User: The site on bacterial phosphoribosylaminoimidazole carboxylase mixes exposed hydrophobic side chains with many acidic ones and stretches of accessible backbone. How can a nanobody cover the greasy parts while keeping the polar groups satisfied?

Target: MSEPGNLFTDLPTSLPEELVDVLAETESIRIERIVSTGQSSPADFWYDQDEHEFVVVLKGEAKLLFDDCEKPIHMKPGDFVNIQAHRKHRVESTSPNEPTVWLAVFYRDS

Starting nanobody: QVQLQESGGGLVQPGGSLRLSCAASGSTLSNATTGWYRQVPGKERELVATITSGGPKGFADSARGRFTISRGNAKNTVYLQMNNLKPEDTAVYYCWSWDYSWGPDKTWGQGTQVTVSS

Backbone model:
Amino acid sequence: MSEPGNLFTDLPTSLPEELVDVLAETESIRIERIVSTGQSSPADFWYDQDEHEFVVVLKGEAKLLFDDCEKPIHMKPGDFVNIQAHRKHRVESTSPNEPTVWLAVFYRDS
Amino acid sequence: QVQLQESGGGLVQPGGSLRLSCAASGSTLSNATTGWYRQVPGKERELVATITSGGPKGFADSARGRFTISRGNAKNTVYLQMNNLKPEDTAVYYCWSWDYSWGPDKTWGQGTQVTVSS
């Protein structure tokens, strides 16, 4: 029996890594809640993934940097980006003062 | 409770390949974030690669294009495939893993030596 969920429930304040909860998944799509507690990518560290990623910030804030851009994008609640597969990116910063809650939808061409 | 064991290190010539394994006992890696650090004596540790619980992967610039990371859930193991190895890749490689249900601290392996030399 499905109950409604809330993405802001039980938010931690200090974790060694981002918290990732898989909310739904099929062979072609994966939906995650991601919670950052101030984490950022280490210097010269980049994500390069096989899936497209639609990601929106729902709480907190973040700066996202793409390998092909000179400046980071500041993401505030409600801001989203659709990251094409293999577009290299990193998280420059996330809020040190509150949890940053992301909703991410990973999907594949097909 | 959760324990990690690295394997697959050794001596290899420049240009060669190695596959490191990080096998877990006491819990599953399928929902954990797992990564590899490397340590050269006298230098700071470098985060080389990660695979998050959902599957997304990250790499240091020094490893990008040469290393891949993957999850073998049937064997409860995370692999680091290292290709086109260079002398600069010589280090002790440590795996680490973390899941929220394990508590607040990362779990670390004991390390496996990789040596790239002619």

Expert: It starts with CDR2 and the adjoining framework hydrogen-bonding, backbone to backbone, with target Asp44, Trp46 and Asp48, while CDR3 lies against target Leu15, Pro16, Glu17 and Leu19. All structures and outcomes here are computed predictions, with none measured in a laboratory. Numbering is sequential along each chain, and each variant is compared with the working design, the best so far.

User: What do Gly55Glu and Phe59Tyr do together?

Expert: In CDR2, Gly55 grazes target Arg30, and Phe59 pairs its backbone with target Trp46. Predicted affinity is about the same, so neither mutation is kept. Tyr59 preserves the pairing. Glu55 forms a salt bridge with target Arg108 but sits near target Asp50 and Glu51, so attraction and repulsion may cancel.

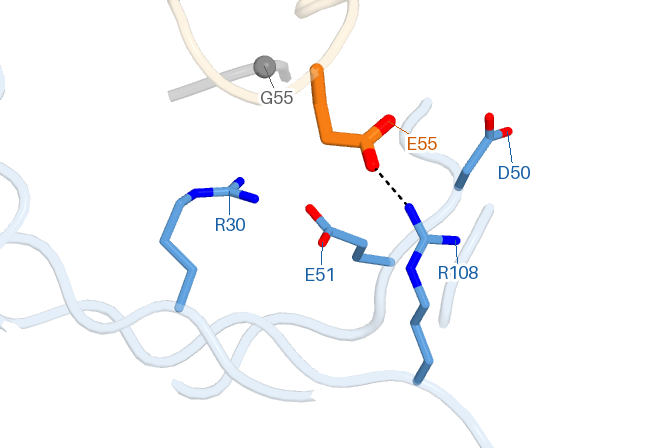
Gly55Glu, with the old residue gray, the new one orange, and target Arg30, Asp50, Glu51 and Arg108 blue. Each close-up shows one of several predicted models, with close polar atoms joined by dashes; only those that persist from model to model count as bonds in the text.

User: What about Thr52Phe?

Expert: Thr52, in CDR2, has no consistent partner on the target. The variant ranks far worse and is dropped. It has no reliable binding pose, so contacts cannot explain the result.

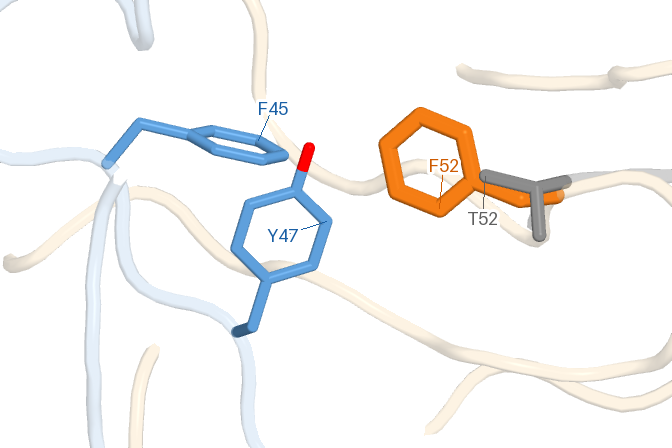
Thr52Phe with target Phe45 and Tyr47.

User: And Lys57Met with Pro104Leu?

Expert: Lys57 in CDR2 makes a backbone hydrogen bond to target Asp48, and Pro104 in CDR3 brushes target Pro16. The ranking hardly moves, and the working design stands. Both new residues only skim the target, and the bond to Asp48 is no longer seen.

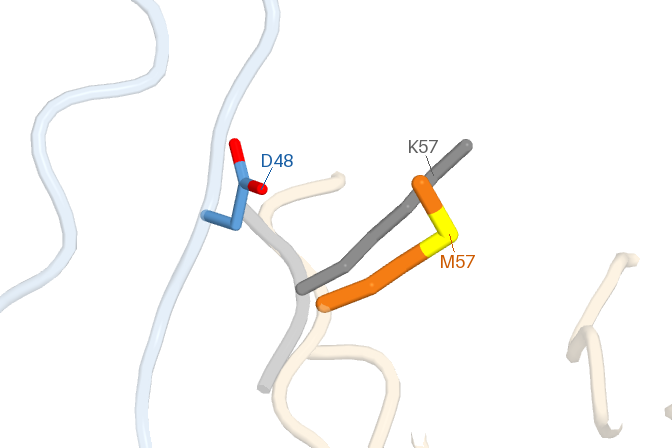
Lys57Met with target Asp48.

User: How does Gly58Glu fare?

Expert: Gly58 in CDR2 lies lightly against target Phe45, Trp46 and Tyr47. Predicted affinity falls sharply, so glycine stays. No dependable pose emerges; a side chain here may crowd the closely paired backbones.

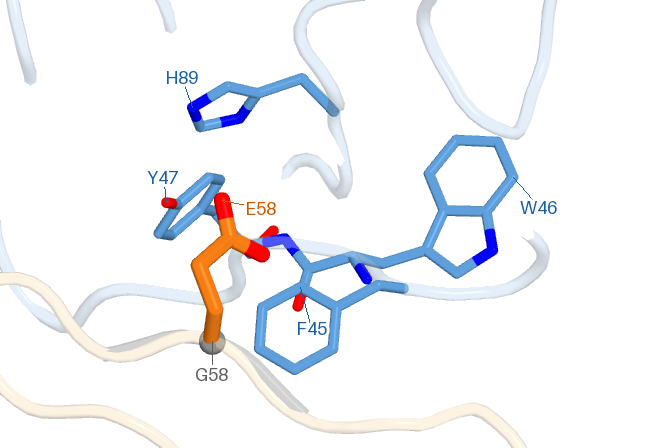
Gly58Glu laid onto the earlier design's pose, with target Phe45, Trp46, Tyr47 and His89.

User: What happens with Phe59Trp?

Expert: Phe59 holds target Trp46 through its backbone. Predicted affinity rises, and Trp59 joins the working design. It keeps that bond and also rests against target Asp48, probably because the indole reaches farther than phenylalanine or tyrosine. Binder Thr52 now meets target Val20 and binder Lys57 forms a salt bridge with target Glu32, though binder Pro56 leaves target Phe106.

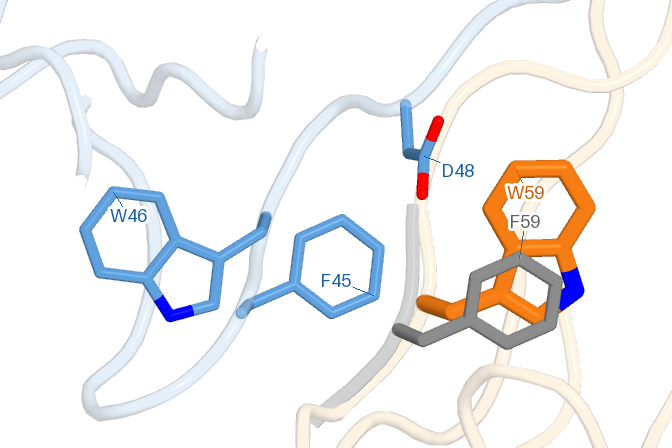
Phe59Trp with target Phe45, Trp46 and Asp48.

User: What does Thr52Phe do in this background?

Expert: Thr52 now touches target Val20. Predicted affinity is far lower, and threonine stays. The pose is uncertain, so poor accommodation of the ring is only a guess.

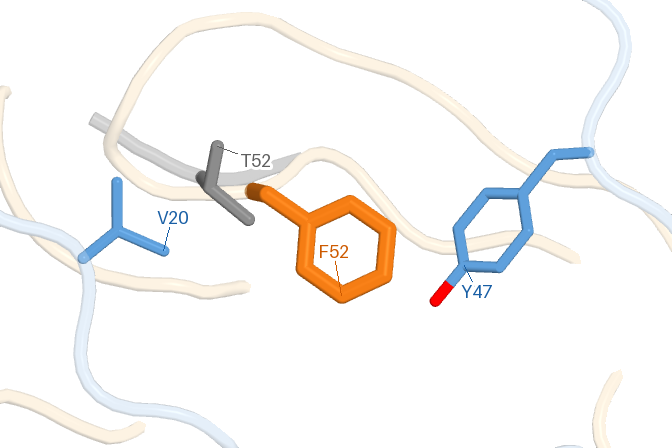
Thr52Phe with target Val20 and Tyr47.

User: And Gly54Leu plus Tyr100Phe?

Expert: The backbone of Gly54 in CDR2 hydrogen-bonds to target Arg30, while Tyr100 in CDR3 covers target Leu15 and Leu19. The variant ranks far worse and is discarded, with no trustworthy pose. Leucine might strain the loop, or the tyrosine hydroxyl might matter; the two effects cannot be separated.

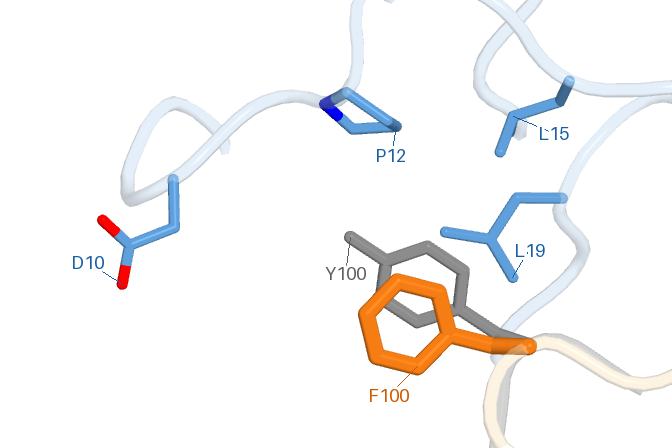
Tyr100Phe laid onto the earlier design's pose, with target Asp10, Pro12, Leu15 and Leu19.

User: What about Gly55Tyr with Trp98Phe?

Expert: Gly55 now has no lasting contact, and Trp98 in CDR3 lies on target Leu15, Pro16, Glu17 and Leu19. The modelled interface improves, and both mutations are carried forward. Tyr55 hydrogen-bonds to target Glu25 and leans on target Arg30 and Glu51, while Phe98 keeps the old partners except Leu19. The new contacts may outweigh the loss of binder Gly54's hydrogen bond and binder Lys57's salt bridge, but neither mutation can be credited alone.

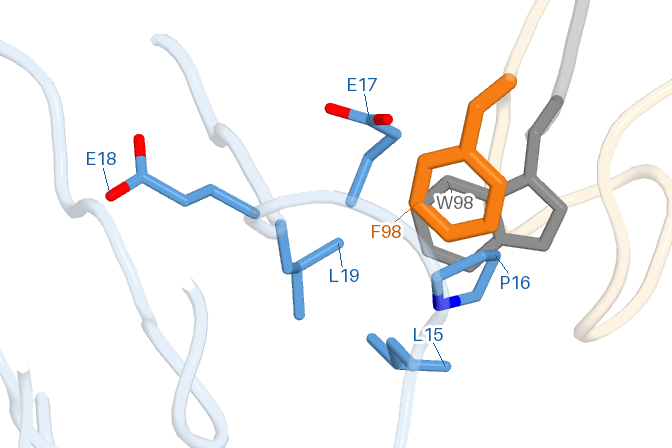
Trp98Phe with target Leu15, Pro16, Glu17, Glu18 and Leu19.

User: How does Pro56Arg compare?

Expert: Pro56 in CDR2 just reaches target Gln49. The modelled interface deteriorates badly, so proline remains. Arg56 does contact target Tyr47, hydrogen-bond to target Gln49 and His89, and form a salt bridge with target Glu53. However, binder Thr52 loses target Val20 and binder Tyr55 loses its bond to target Glu25, suggesting that proline shapes the loop for its neighbours.

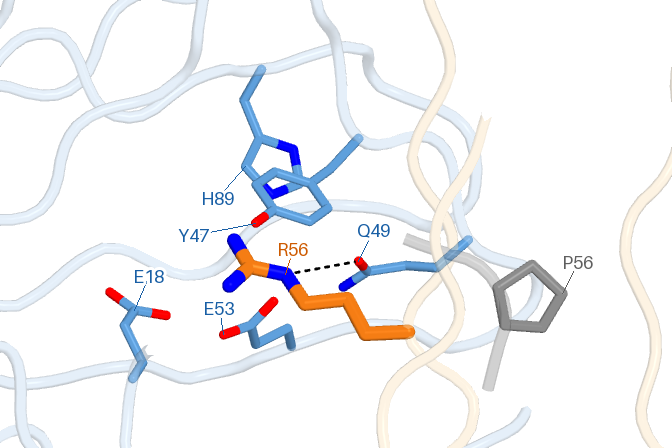
Pro56Arg, the old binder laid onto the new pose, with target Glu18, Tyr47, Gln49, Glu53 and His89.

User: And Tyr55Ser?

Expert: Tyr55 spans target Glu25, Arg30 and Glu51. Predicted affinity falls, and tyrosine is retained. Ser55 hydrogen-bonds to the latter two and other polar contacts appear, but binder Trp59 slips off target Asp48. Such bonds, which compete with water, apparently cannot replace the ring's broad surface.

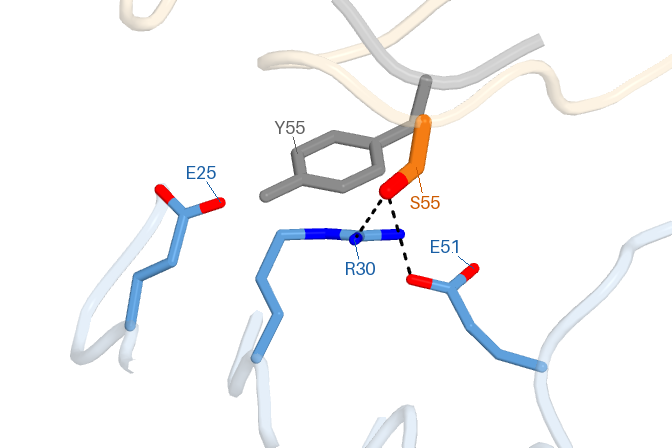
Tyr55Ser with target Glu25, Arg30 and Glu51.

User: What does Pro104Val do?

Expert: Pro104 sits at the edge of target Leu15 and Pro16. Predicted affinity is essentially unchanged, as is the working design. Val104 settles against target Leu15 and binder Arg64 reaches target Asp48, with no evident benefit.

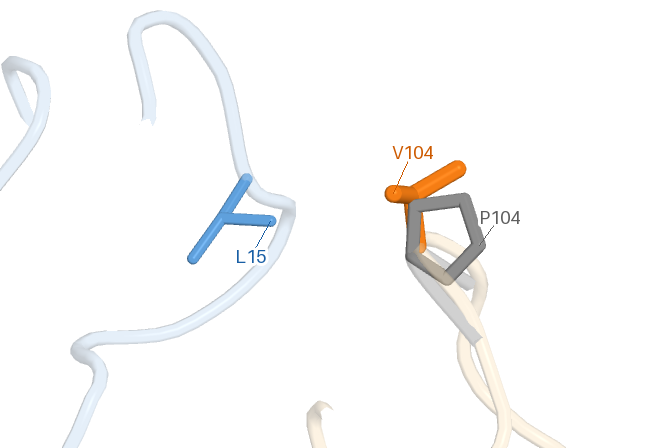
Pro104Val with target Leu15.

User: How about Gly58Val?

Expert: Gly58 skims the target from Phe45 to Asp48. The variant ranks far worse and is set aside. No credible pose is found, and since uncharged valine fares like glutamate, lack of room is a likelier cause than charge.

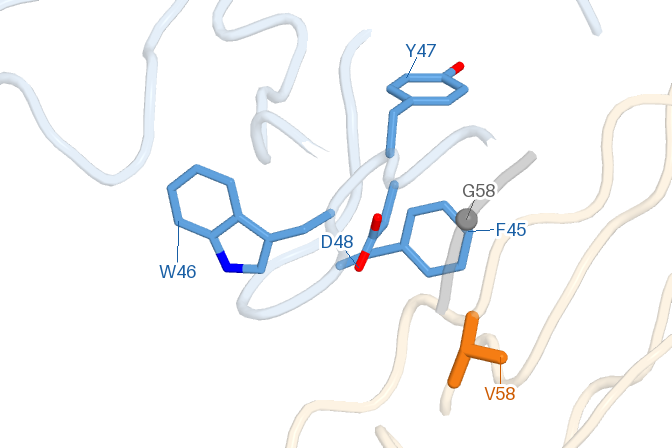
Gly58Val laid onto the earlier design's pose, with target Phe45, Trp46, Tyr47 and Asp48.

User: And Gly58Thr with Asp105Ser?

Expert: Gly58 faces that same stretch, and Asp105 in CDR3 has a glancing contact with target Pro16. Predicted affinity is much lower, so neither is adopted. The pose is unresolved. Crowding at position 58 would fit the earlier variants, although Asp105Ser may contribute.

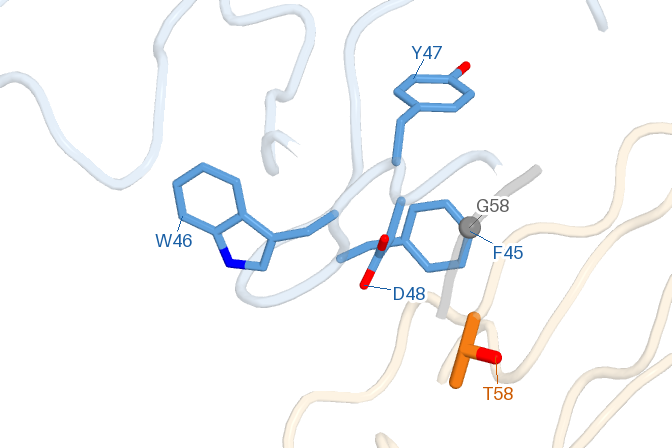
Gly58Thr laid onto the earlier design's pose, with target Phe45, Trp46, Tyr47 and Asp48.

User: What happens with Phe98Val?

Expert: Phe98 covers target Leu15, Pro16 and Glu17. Predicted affinity falls steeply, and phenylalanine stays. The variant cannot be placed reliably. Both tryptophan and phenylalanine offer this target loop a flat face, which short, branched valine presumably cannot supply.

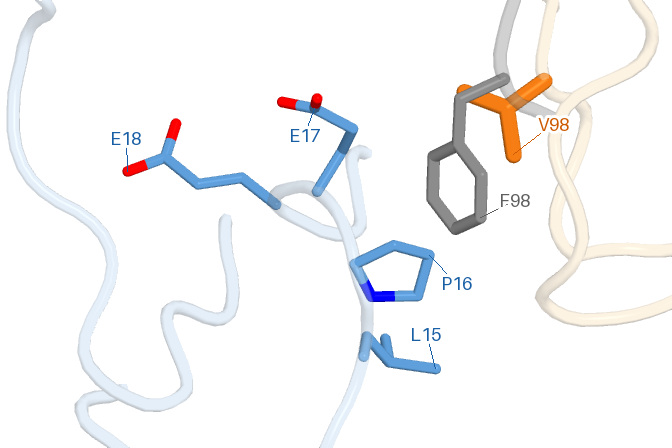
Phe98Val with target Leu15, Pro16, Glu17 and Glu18.

User: And Pro104Trp?

Expert: Pro104 makes only marginal contact with target Leu15 and Pro16. This variant ranks far worse and is left behind. Trp104 spreads over target Pro12, Leu15 and Leu19, but binder Tyr100 loses target Leu15 and binder Trp59 loses target Asp48. Unlike leucine or valine, the indole may be large enough to displace existing contacts.

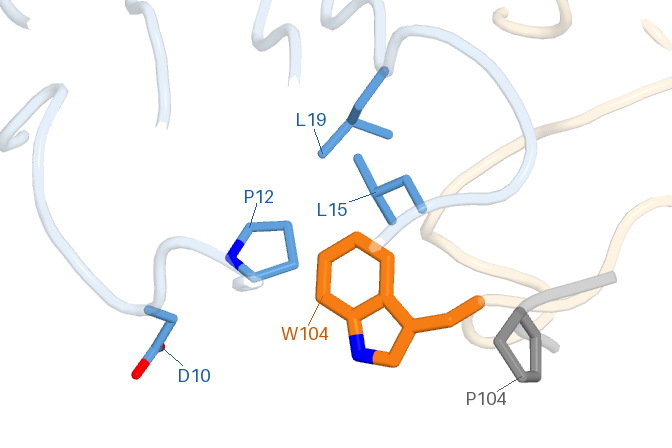
Pro104Trp with target Asp10, Pro12, Leu15 and Leu19.

User: What does Thr52Phe do in this background?

Expert: Thr52 still rests on target Val20. Predicted affinity is higher, and Phe52 enters the working design. Its ring covers target Val20, Val22 and Glu32, plausibly burying more hydrophobic strand surface, and binder Lys57 gains a hydrogen bond to target Gln49. Only Gly55Tyr and Trp98Phe distinguish this from the previous Phe52 variant, so one or both may let the ring fit.

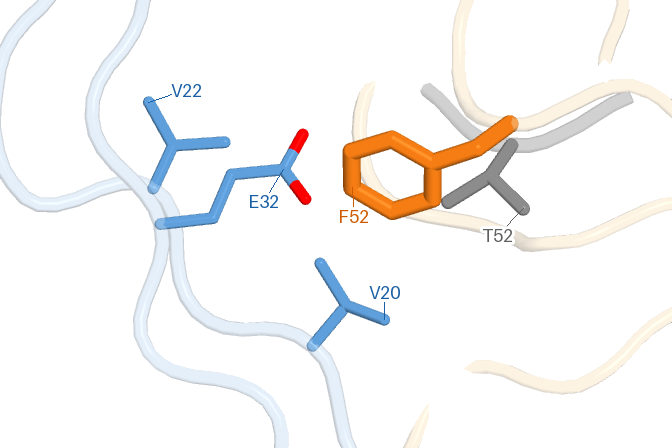
Thr52Phe with target Val20, Val22 and Glu32.

User: How does Trp96Thr fare?

Expert: Trp96 in CDR3 touches target Glu17. The variant ranks about the same, so the working design keeps tryptophan. Thr96 has no persistent target contact, which suggests that the original one contributes little.

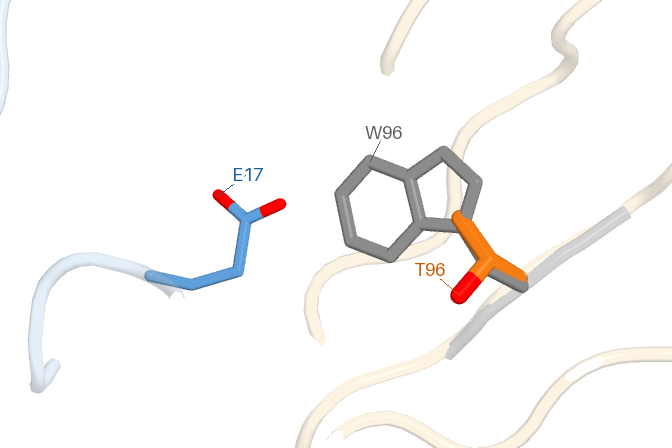
Trp96Thr with target Glu17.

User: And Phe52Leu?

Expert: Phe52 lies across target Val20, Val22 and Glu32. The modelled interface deteriorates, and phenylalanine is kept. Of those residues, Leu52 reaches only Val20, so hydrophobicity seems insufficient without the ring's reach.

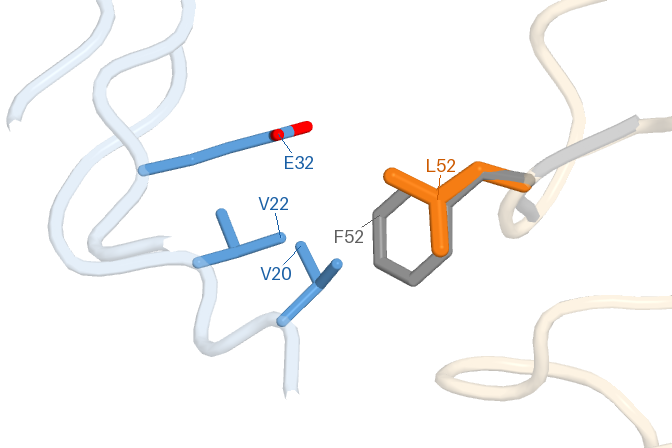
Phe52Leu with target Val20, Val22 and Glu32.

User: Which design is best overall?

Expert: The one carrying Thr52Phe, Gly55Tyr, Phe59Trp and Trp98Phe. It ranks far better than the start, and its interface is predicted with confidence.

Final nanobody: QVQLQESGGGLVQPGGSLRLSCAASGSTLSNATTGWYRQVPGKERELVATIFSGYPKGWADSARGRFTISRGNAKNTVYLQMNNLKPEDTAVYYCWSFDYSWGPDKTWGQGTQVTVSS

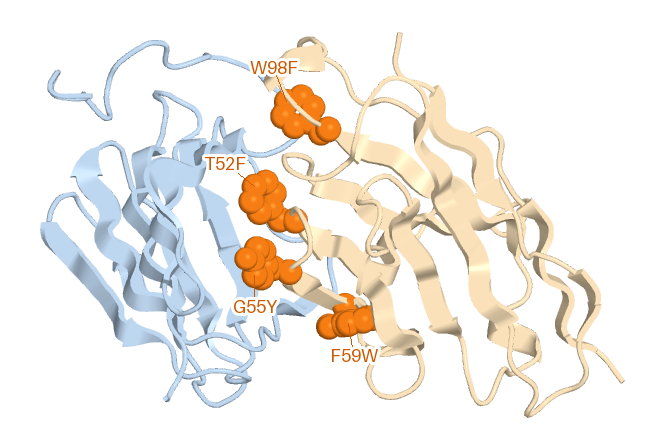
The whole final complex, with the target pale blue, the binder pale orange and the side chains that differ from the start as orange spheres.

User: So what does this target want from a binder?

Expert: The predictions favor backbone pairing of binder Lys57, Trp59 and Asp61 with target Asp48, Trp46 and Asp44, while binder Leu47 and Thr50 cover target Phe45. Glycine is preferred at binder position 58, probably for clearance, and proline at 56, probably for loop shape.

Around that segment, they favor aromatic binder side chains: Trp59 against target Asp48, Tyr55 against target Arg30 with a hydrogen bond to target Glu25, and Phe52 over target Val20 and Val22. Phe52 helps only in the background containing Tyr55 and Phe98, so a rejected mutation can deserve another look once its surroundings change. In CDR3, a ring at 98 joins Tyr100 over the target's Leu15 to Leu19 stretch, and binder Lys106 forms a salt bridge with target Glu17. Binder position 96 appears more tolerant.

They disfavor adding a side chain at binder position 58, replacing the rings at 52, 55 or 98 with smaller nonaromatic groups, and combining Gly54Leu with Tyr100Phe. Arginine at 56 and tryptophan at 104 are also best avoided, since their new contacts appear to come at the expense of those already holding the modelled interface together.